Interviewer: The target is a DUF4440 domain-containing protein from Hyphomicrobiales, or possibly one domain of it: MTSKTDFWDLEKHFWTDGPGFYRDNMSRNAIMVFPAPVGLLSGQEIIDGIDDAPGWDDIEFEDRRKLEHGKFTVLSYRAGGRRTDGDSYSALCSTSYYKEGGRWKLFSHQQAVA

The starting minibinder is: SDNDSPETRRTKRRLFRIELRIARKYKKAGDDEKLVESFKKLKSKLNAKDRKIFFRVLRIVLFFFFGPEKAAELVELVA

Predicted starting complex, target first:
């Protein structure tokens, strides 16, 4: 087993997977910021809001940057998402991960409409 | 928000469950008209306090299902 986490794979799962992945891989105290009028979401609102919601079928990350500092890893990227029903979405994003008990957990996430 | 009373948190969670089911059902069906009609019916059964919670939940749910532009359109139709 390697000790190196593939943060871009982890990030992709947050876009494509359901609430089970969030419960396992998101900090209980995580916060997210979405474009108005959604705005600031608490961890519980994130879990409740993605329950039964579709994930993205296809997601690409462009202009990817990663910064590692101690127990924090920060990603910034441009996301392009598509679903099989034709929905699409583009956003500038940042995500921070914090290492808790030997596991990397999503700690914060922000999206700005691009 | 972290400032929500226990009562508000319970209402919010209940409305999340209901509003997610409506959105999933009518997105699968491709039936925006029935989606809007179902949300209007739910709204009509709520007092003024719970309608504020309903709209916060609605904005979150529709954003996750439809993205920002279509969500805004659908919220306007429900309002």
């Amino acid at each position: 087993m390697t000790s190196k986490t593939d943060f871009w794979d982890l990030e992709k799962h947050f876009w494509t997977d359901g609430p089970g992945f969030y419960r396992d891989n998101m900090s209980r105290n995580a916060i997210m910021v979405f474009p108005a009028p959604v705005g600031l979401l608490s961890g519980q609102e994130i879990i409740d809001g993605i329950d039964d919601a579709p994930g993205w079928d296809d997601i690409e990350f462009e202009d990817r940057r990663k910064l590692e500092h101690g127990k924090f890893t920060v990603l910034s990227y441009r996301a392009g998402g598509r679903r099989t029903d034709g929905d699409s979405y583009s956003a500038l994003c940042s995500t921070s991960y914090y290492k808790e008990g030997g596991r990397w957990k999503l700690f914060s996430h922000q999206q700005a409409v691009a | 928000s972290d400032n929500d009373s226990p009562e508000t948190r319970r209402t919010k969670r209940r409305l999340f469950r209901i509003e997610l089911r409506i959105a999933r059902k009518y997105k699968k069906a491709g039936d925006d008209e029935k989606l809007v009609e179902s949300f209007k019916k739910l709204k009509s059964k709520l007092n003024a306090k719970d309608r504020k919670i309903f709209f916060r939940v609605l904005r979150i749910v529709l954003f996750f299902f439809f993205g920002p532009e279509k969500a805004a359109e659908l919220v306007e139709l429900v309002a």

Designer: All structures and outcomes here are model predictions, so experiments might show something different.

Interviewer: The first trial is R59->F in the binder. What happens?

Designer: R59, on helix 3, rests against the target's P37. The replacement scores far below the start, with no reliable binding pose. A rigid ring may fit this loop less easily than flexible arginine.

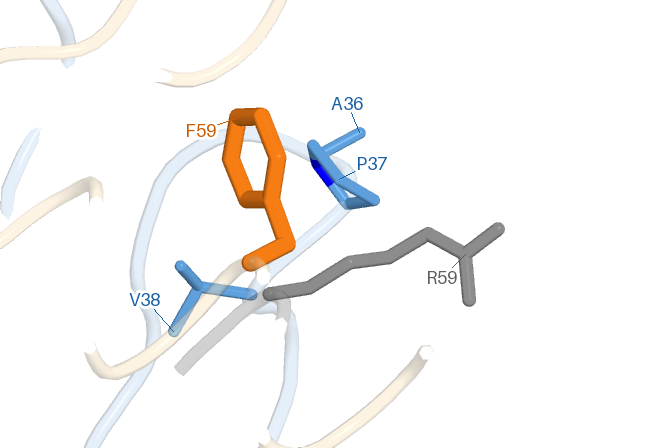
R59->F near target A36, P37 and V38, with the old side chain gray, the new one orange and target residues blue. In every panel, a dashed line is a polar contact in that particular model; the text follows the consensus of the predictions, so the two can differ.

Interviewer: What about I60->Y, next door?

Designer: I60 packs against the target's L41. Tyrosine is predicted to destabilize the complex severely, and no clear pose emerges. The space probably suits a compact aliphatic group better than a long aromatic one.

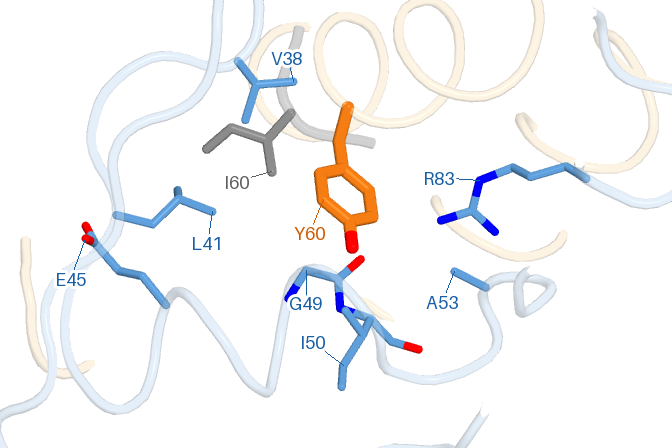
I60->Y near target L41, G49 and I50.

Interviewer: And F65->I?

Designer: F65, also on helix 3, lies against target D52, A53 and P54, and its backbone hydrogen-bonds to R83. Predicted affinity is lower. The hydrogen bond survives, but the packing goes, as does binder K27's salt bridge to target D87. Branched isoleucine seems a poor substitute for a flat ring.

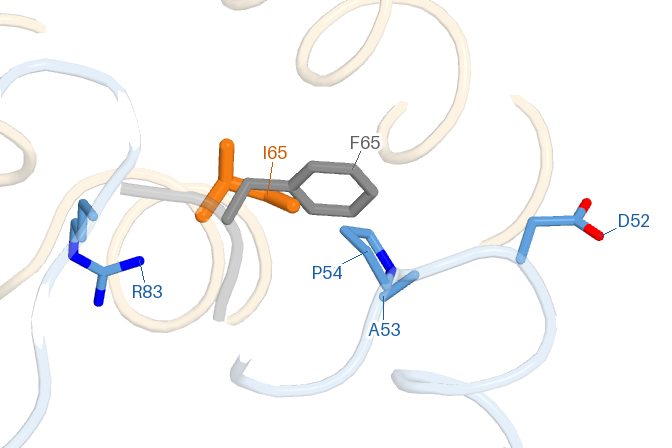
F65->I beside target D52, A53, P54 and R83.

Interviewer: How does K27->V fare?

Designer: On helix 1, K27 forms salt bridges with target D85 and D87, close to the like-charged R83. Valine underperforms heavily in silico, leaving the pose uncertain. A nonpolar, beta-branched residue may suit neither these charged surroundings nor the helix.

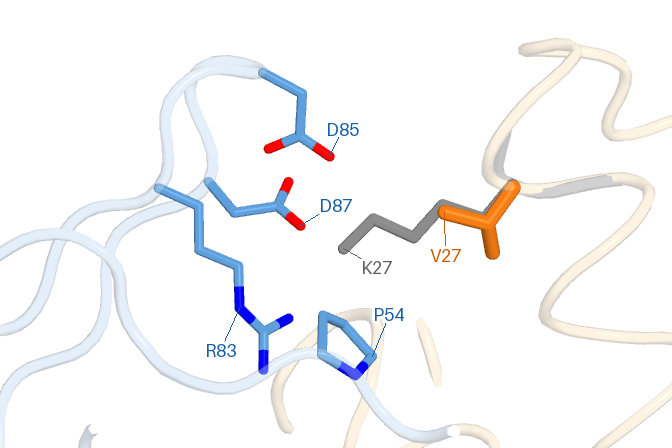
K27->V, laid onto the earlier design's pose, near target R83, D85 and D87.

Interviewer: Suppose K12->E reverses a charge on that helix?

Designer: K12 pairs with the target's E45. The reversal is predicted to diminish binding sharply, and no dependable pose remains. Attraction presumably turns into repulsion.

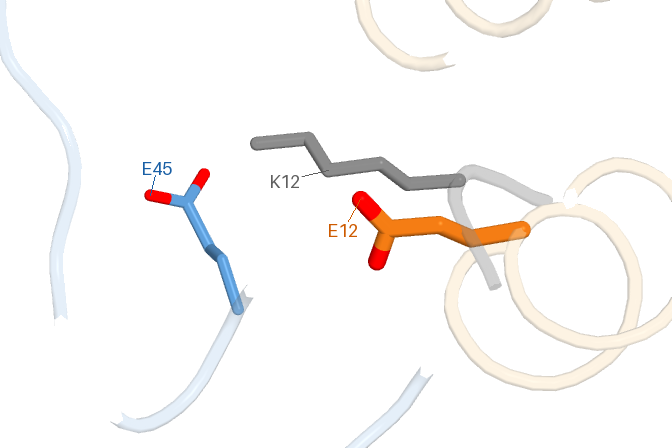
K12->E beside target E45.

Interviewer: What does R56->E do?

Designer: R56, on helix 3, also bridges to target E45 and hydrogen-bonds to the backbone of L40. This variant scores far below the current lead, without a convincing pose. Glutamate cannot donate that hydrogen bond and would likely repel E45.

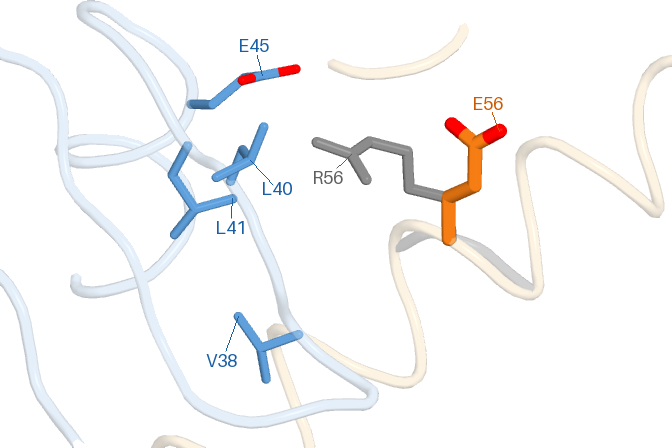
R56->E near target L40 and E45.

Interviewer: And exchanging one aromatic for another, F63->W?

Designer: F63 nestles against target F34, P35 and V38 from helix 3. Predicted affinity is much lower, and the binder's placement becomes unreliable. The double ring is probably too large for this hydrophobic patch.

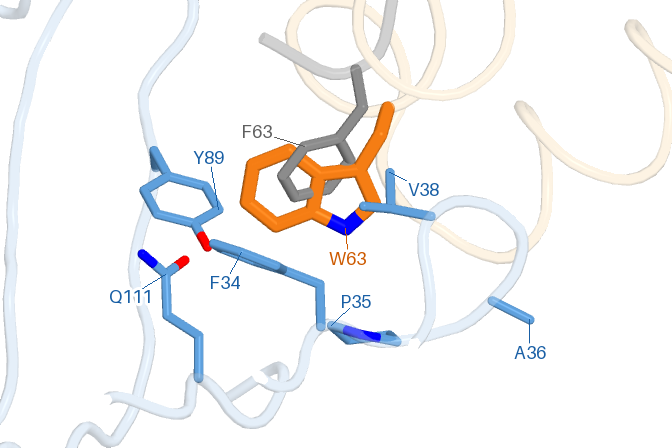
F63->W among target F34, P35 and V38.

Interviewer: Back at position 27, what about K27->Q?

Designer: This again removes the lysine that pairs with target D85 and D87. It scores about level with the current lead and is not kept. Glutamine only grazes target P54 and D85, and binder F65 loses its backbone bond to R83. The salt bridges therefore look dispensable, at least with a long polar substitute.

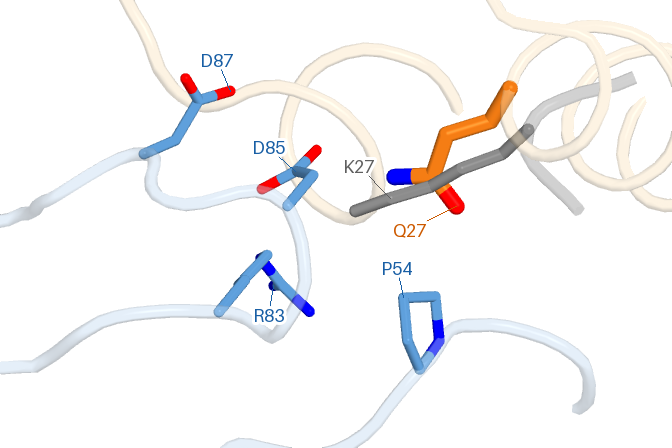
K27->Q near target P54, D85 and D87.

Interviewer: What happens with F16->Y and R56->L together?

Designer: F16, on helix 1, covers target D48 and G49, while R56 holds L40 and E45. The pair is predicted to destabilize the complex greatly, with no trustworthy pose. Losing arginine's polar contacts is a plausible cause, but the two replacements cannot be separated.

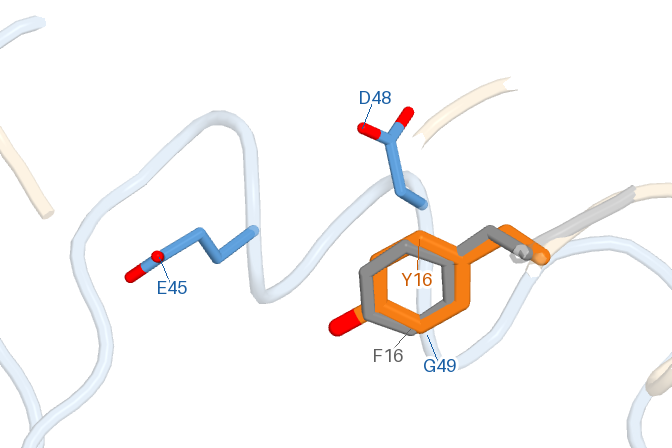
F16->Y near target E45, D48 and G49.

Interviewer: And F16->N alone?

Designer: It removes the ring from target D48 and G49. Asparagine underperforms by a wide margin in silico, and the pose is unresolved. Its polar amide and weak helix-forming tendency may be to blame.

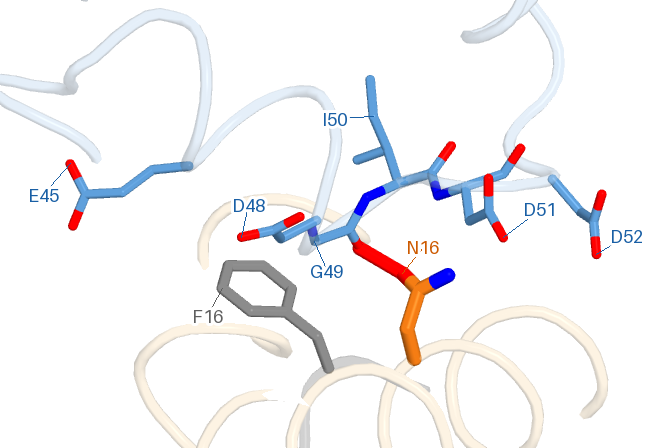
F16->N near target D48 and G49.

Interviewer: What does A72->T bring?

Designer: A72, on helix 4, has no consistent contact with the target. Threonine is predicted to boost binding, and this becomes the current lead. It only brushes target A36 and P37, but binder A71 now packs against P37, and binder L20 and F64 against A53. The benefit may come from a small shift in how the binder sits.

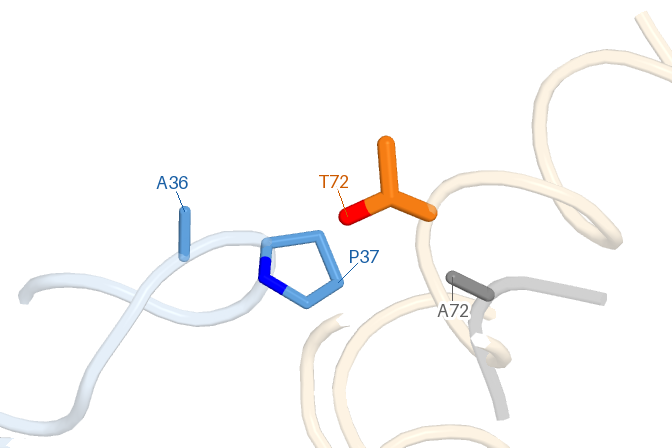
A72->T beside target A36 and P37.

Interviewer: On that background, how about F16->A with K27->E?

Designer: Here F16 touches target E45, D48 and G49, and K27 still bridges to D85 and D87. Predicted affinity is essentially unchanged, so neither replacement is retained. Alanine touches only G49, binder L20 loses its contact with that glycine, and glutamate sits near the like-charged D85. The contacts don't explain this tolerance. It does suggest that asparagine's problem at position 16 is more than lost bulk.

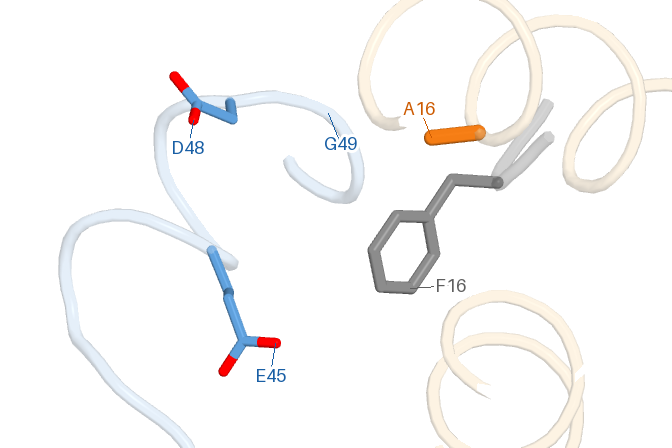
F16->A near target E45, D48 and G49.

Interviewer: And S1->D with L20->H?

Designer: S1, at the binder's tip, grazes target E45, while L20 on helix 1 lies against G49, D52 and A53. The pair outperforms the current lead in silico, and both are carried forward. D1 still just skims E45. H20 hydrogen-bonds to the backbone of target G49 and D51 and packs against both and D52, though binder F64 loses contact with A53. Those bonds, impossible for leucine, could explain the gain, but neither replacement is tested alone.

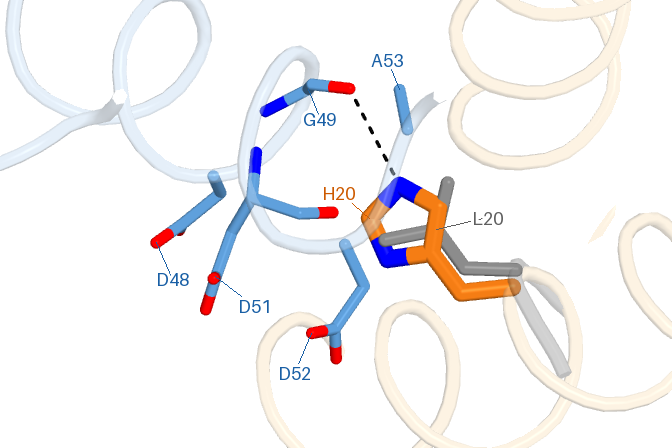
L20->H near target G49, D51 and D52.

Interviewer: What about F65->H?

Designer: In the current lead, F65 rests on target A53 and P54. Histidine is predicted to stabilize the complex and is kept. It preserves that packing, and its backbone hydrogen-bonds to R83. Binder H20 also gains a bond to the backbone of target D48 while giving up packing on G49. Unlike isoleucine, histidine keeps a flat ring, and its polarity may suit the charged neighborhood.

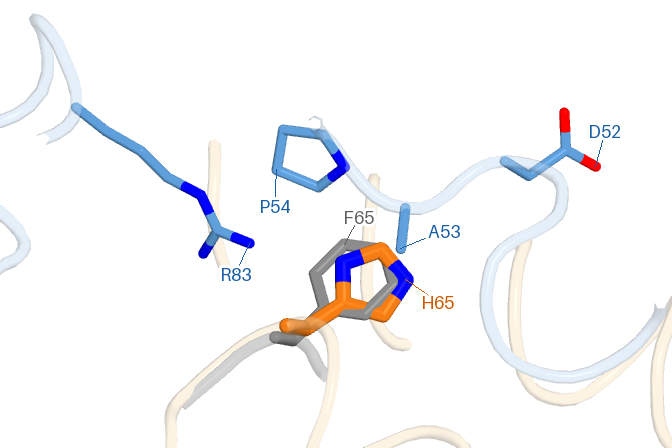
F65->H beside target A53, P54 and R83.

Interviewer: How do F55->M and G67->L fare together?

Designer: Neither F55 on helix 3 nor G67 in the following loop steadily touches the target. The variant scores far below the current lead. M55 stays out of contact, while L67 reaches target W56, D87 and Y89. Binder R59 gains a hydrogen bond to the backbone of P37, and binder P68 meets V113. These added contacts don't account for the drop. The turn may need glycine, or the binder's fold may need F55.

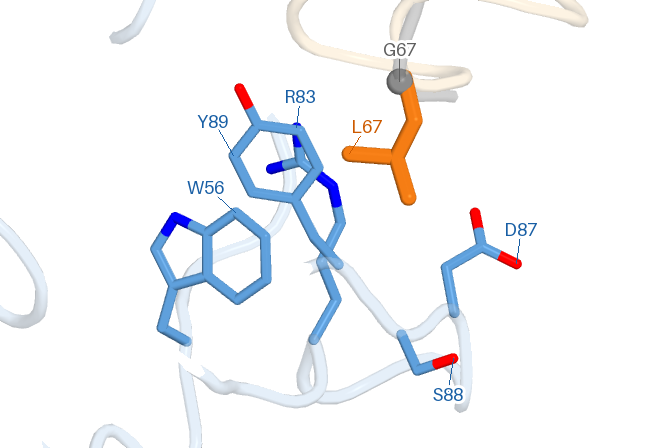
G67->L near target W56, D87 and Y89.

Interviewer: And I60->V?

Designer: I60 still sits against target L41. Valine performs about as well in silico, so isoleucine stays. The L41 contact persists, suggesting that this spot accepts a slightly smaller side chain much more readily than tyrosine's bulk.

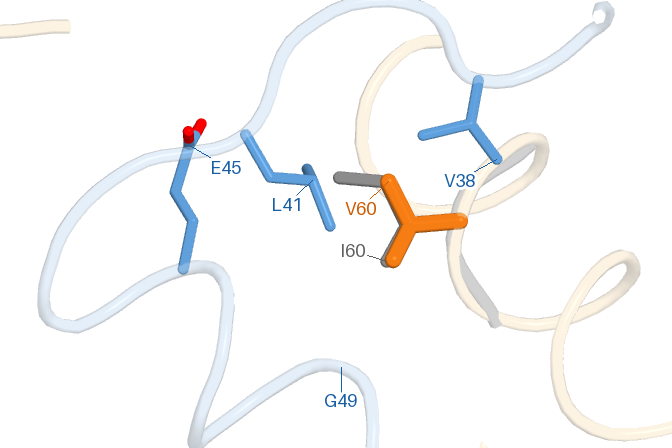
I60->V beside target L41.

Interviewer: Which design is best overall?

Designer: The one carrying S1->D, L20->H, F65->H and A72->T. It scores far above the start and has a confidently predicted interface: DDNDSPETRRTKRRLFRIEHRIARKYKKAGDDEKLVESFKKLKSKLNAKDRKIFFRVLRIVLFFHFGPEKATELVELVA

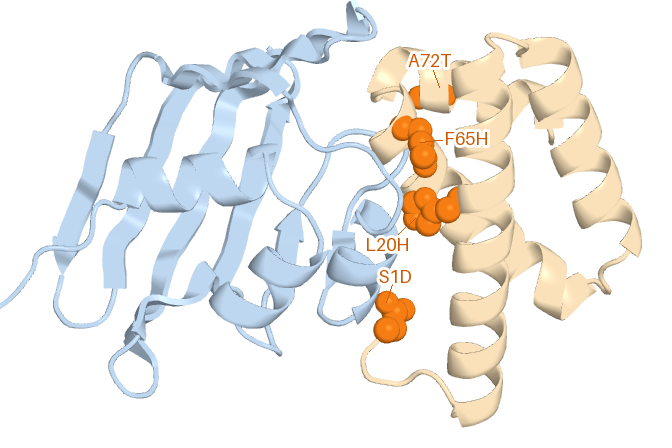
The whole final complex, with the target pale blue, the binder pale orange and side chains that differ from the start as orange spheres.

Interviewer: What does this target want from a binder?

Designer: The predictions favor a snug hydrophobic center on binder helix 3: isoleucine or valine at 60 against target L41, and phenylalanine at 63 against F34, P35 and V38. Binder F64, never varied, packs against target F34, L41, G49 and I50.

Around that center, they favor binder K12 and R56 facing target E45, and R59 against P37. Histidine suits position 65 over target A53 and P54, and apparently position 20, where it bonds to the backbone of D48, G49 and D51. Threonine at 72 helps, perhaps indirectly. Binder positions 16 and 27 are more negotiable, though not to asparagine and valine respectively.

They disfavor acidic residues at 12 and 56, aromatics at 59 and 60, tryptophan at 63, isoleucine at 65, and the combination of methionine at 55 with leucine at 67.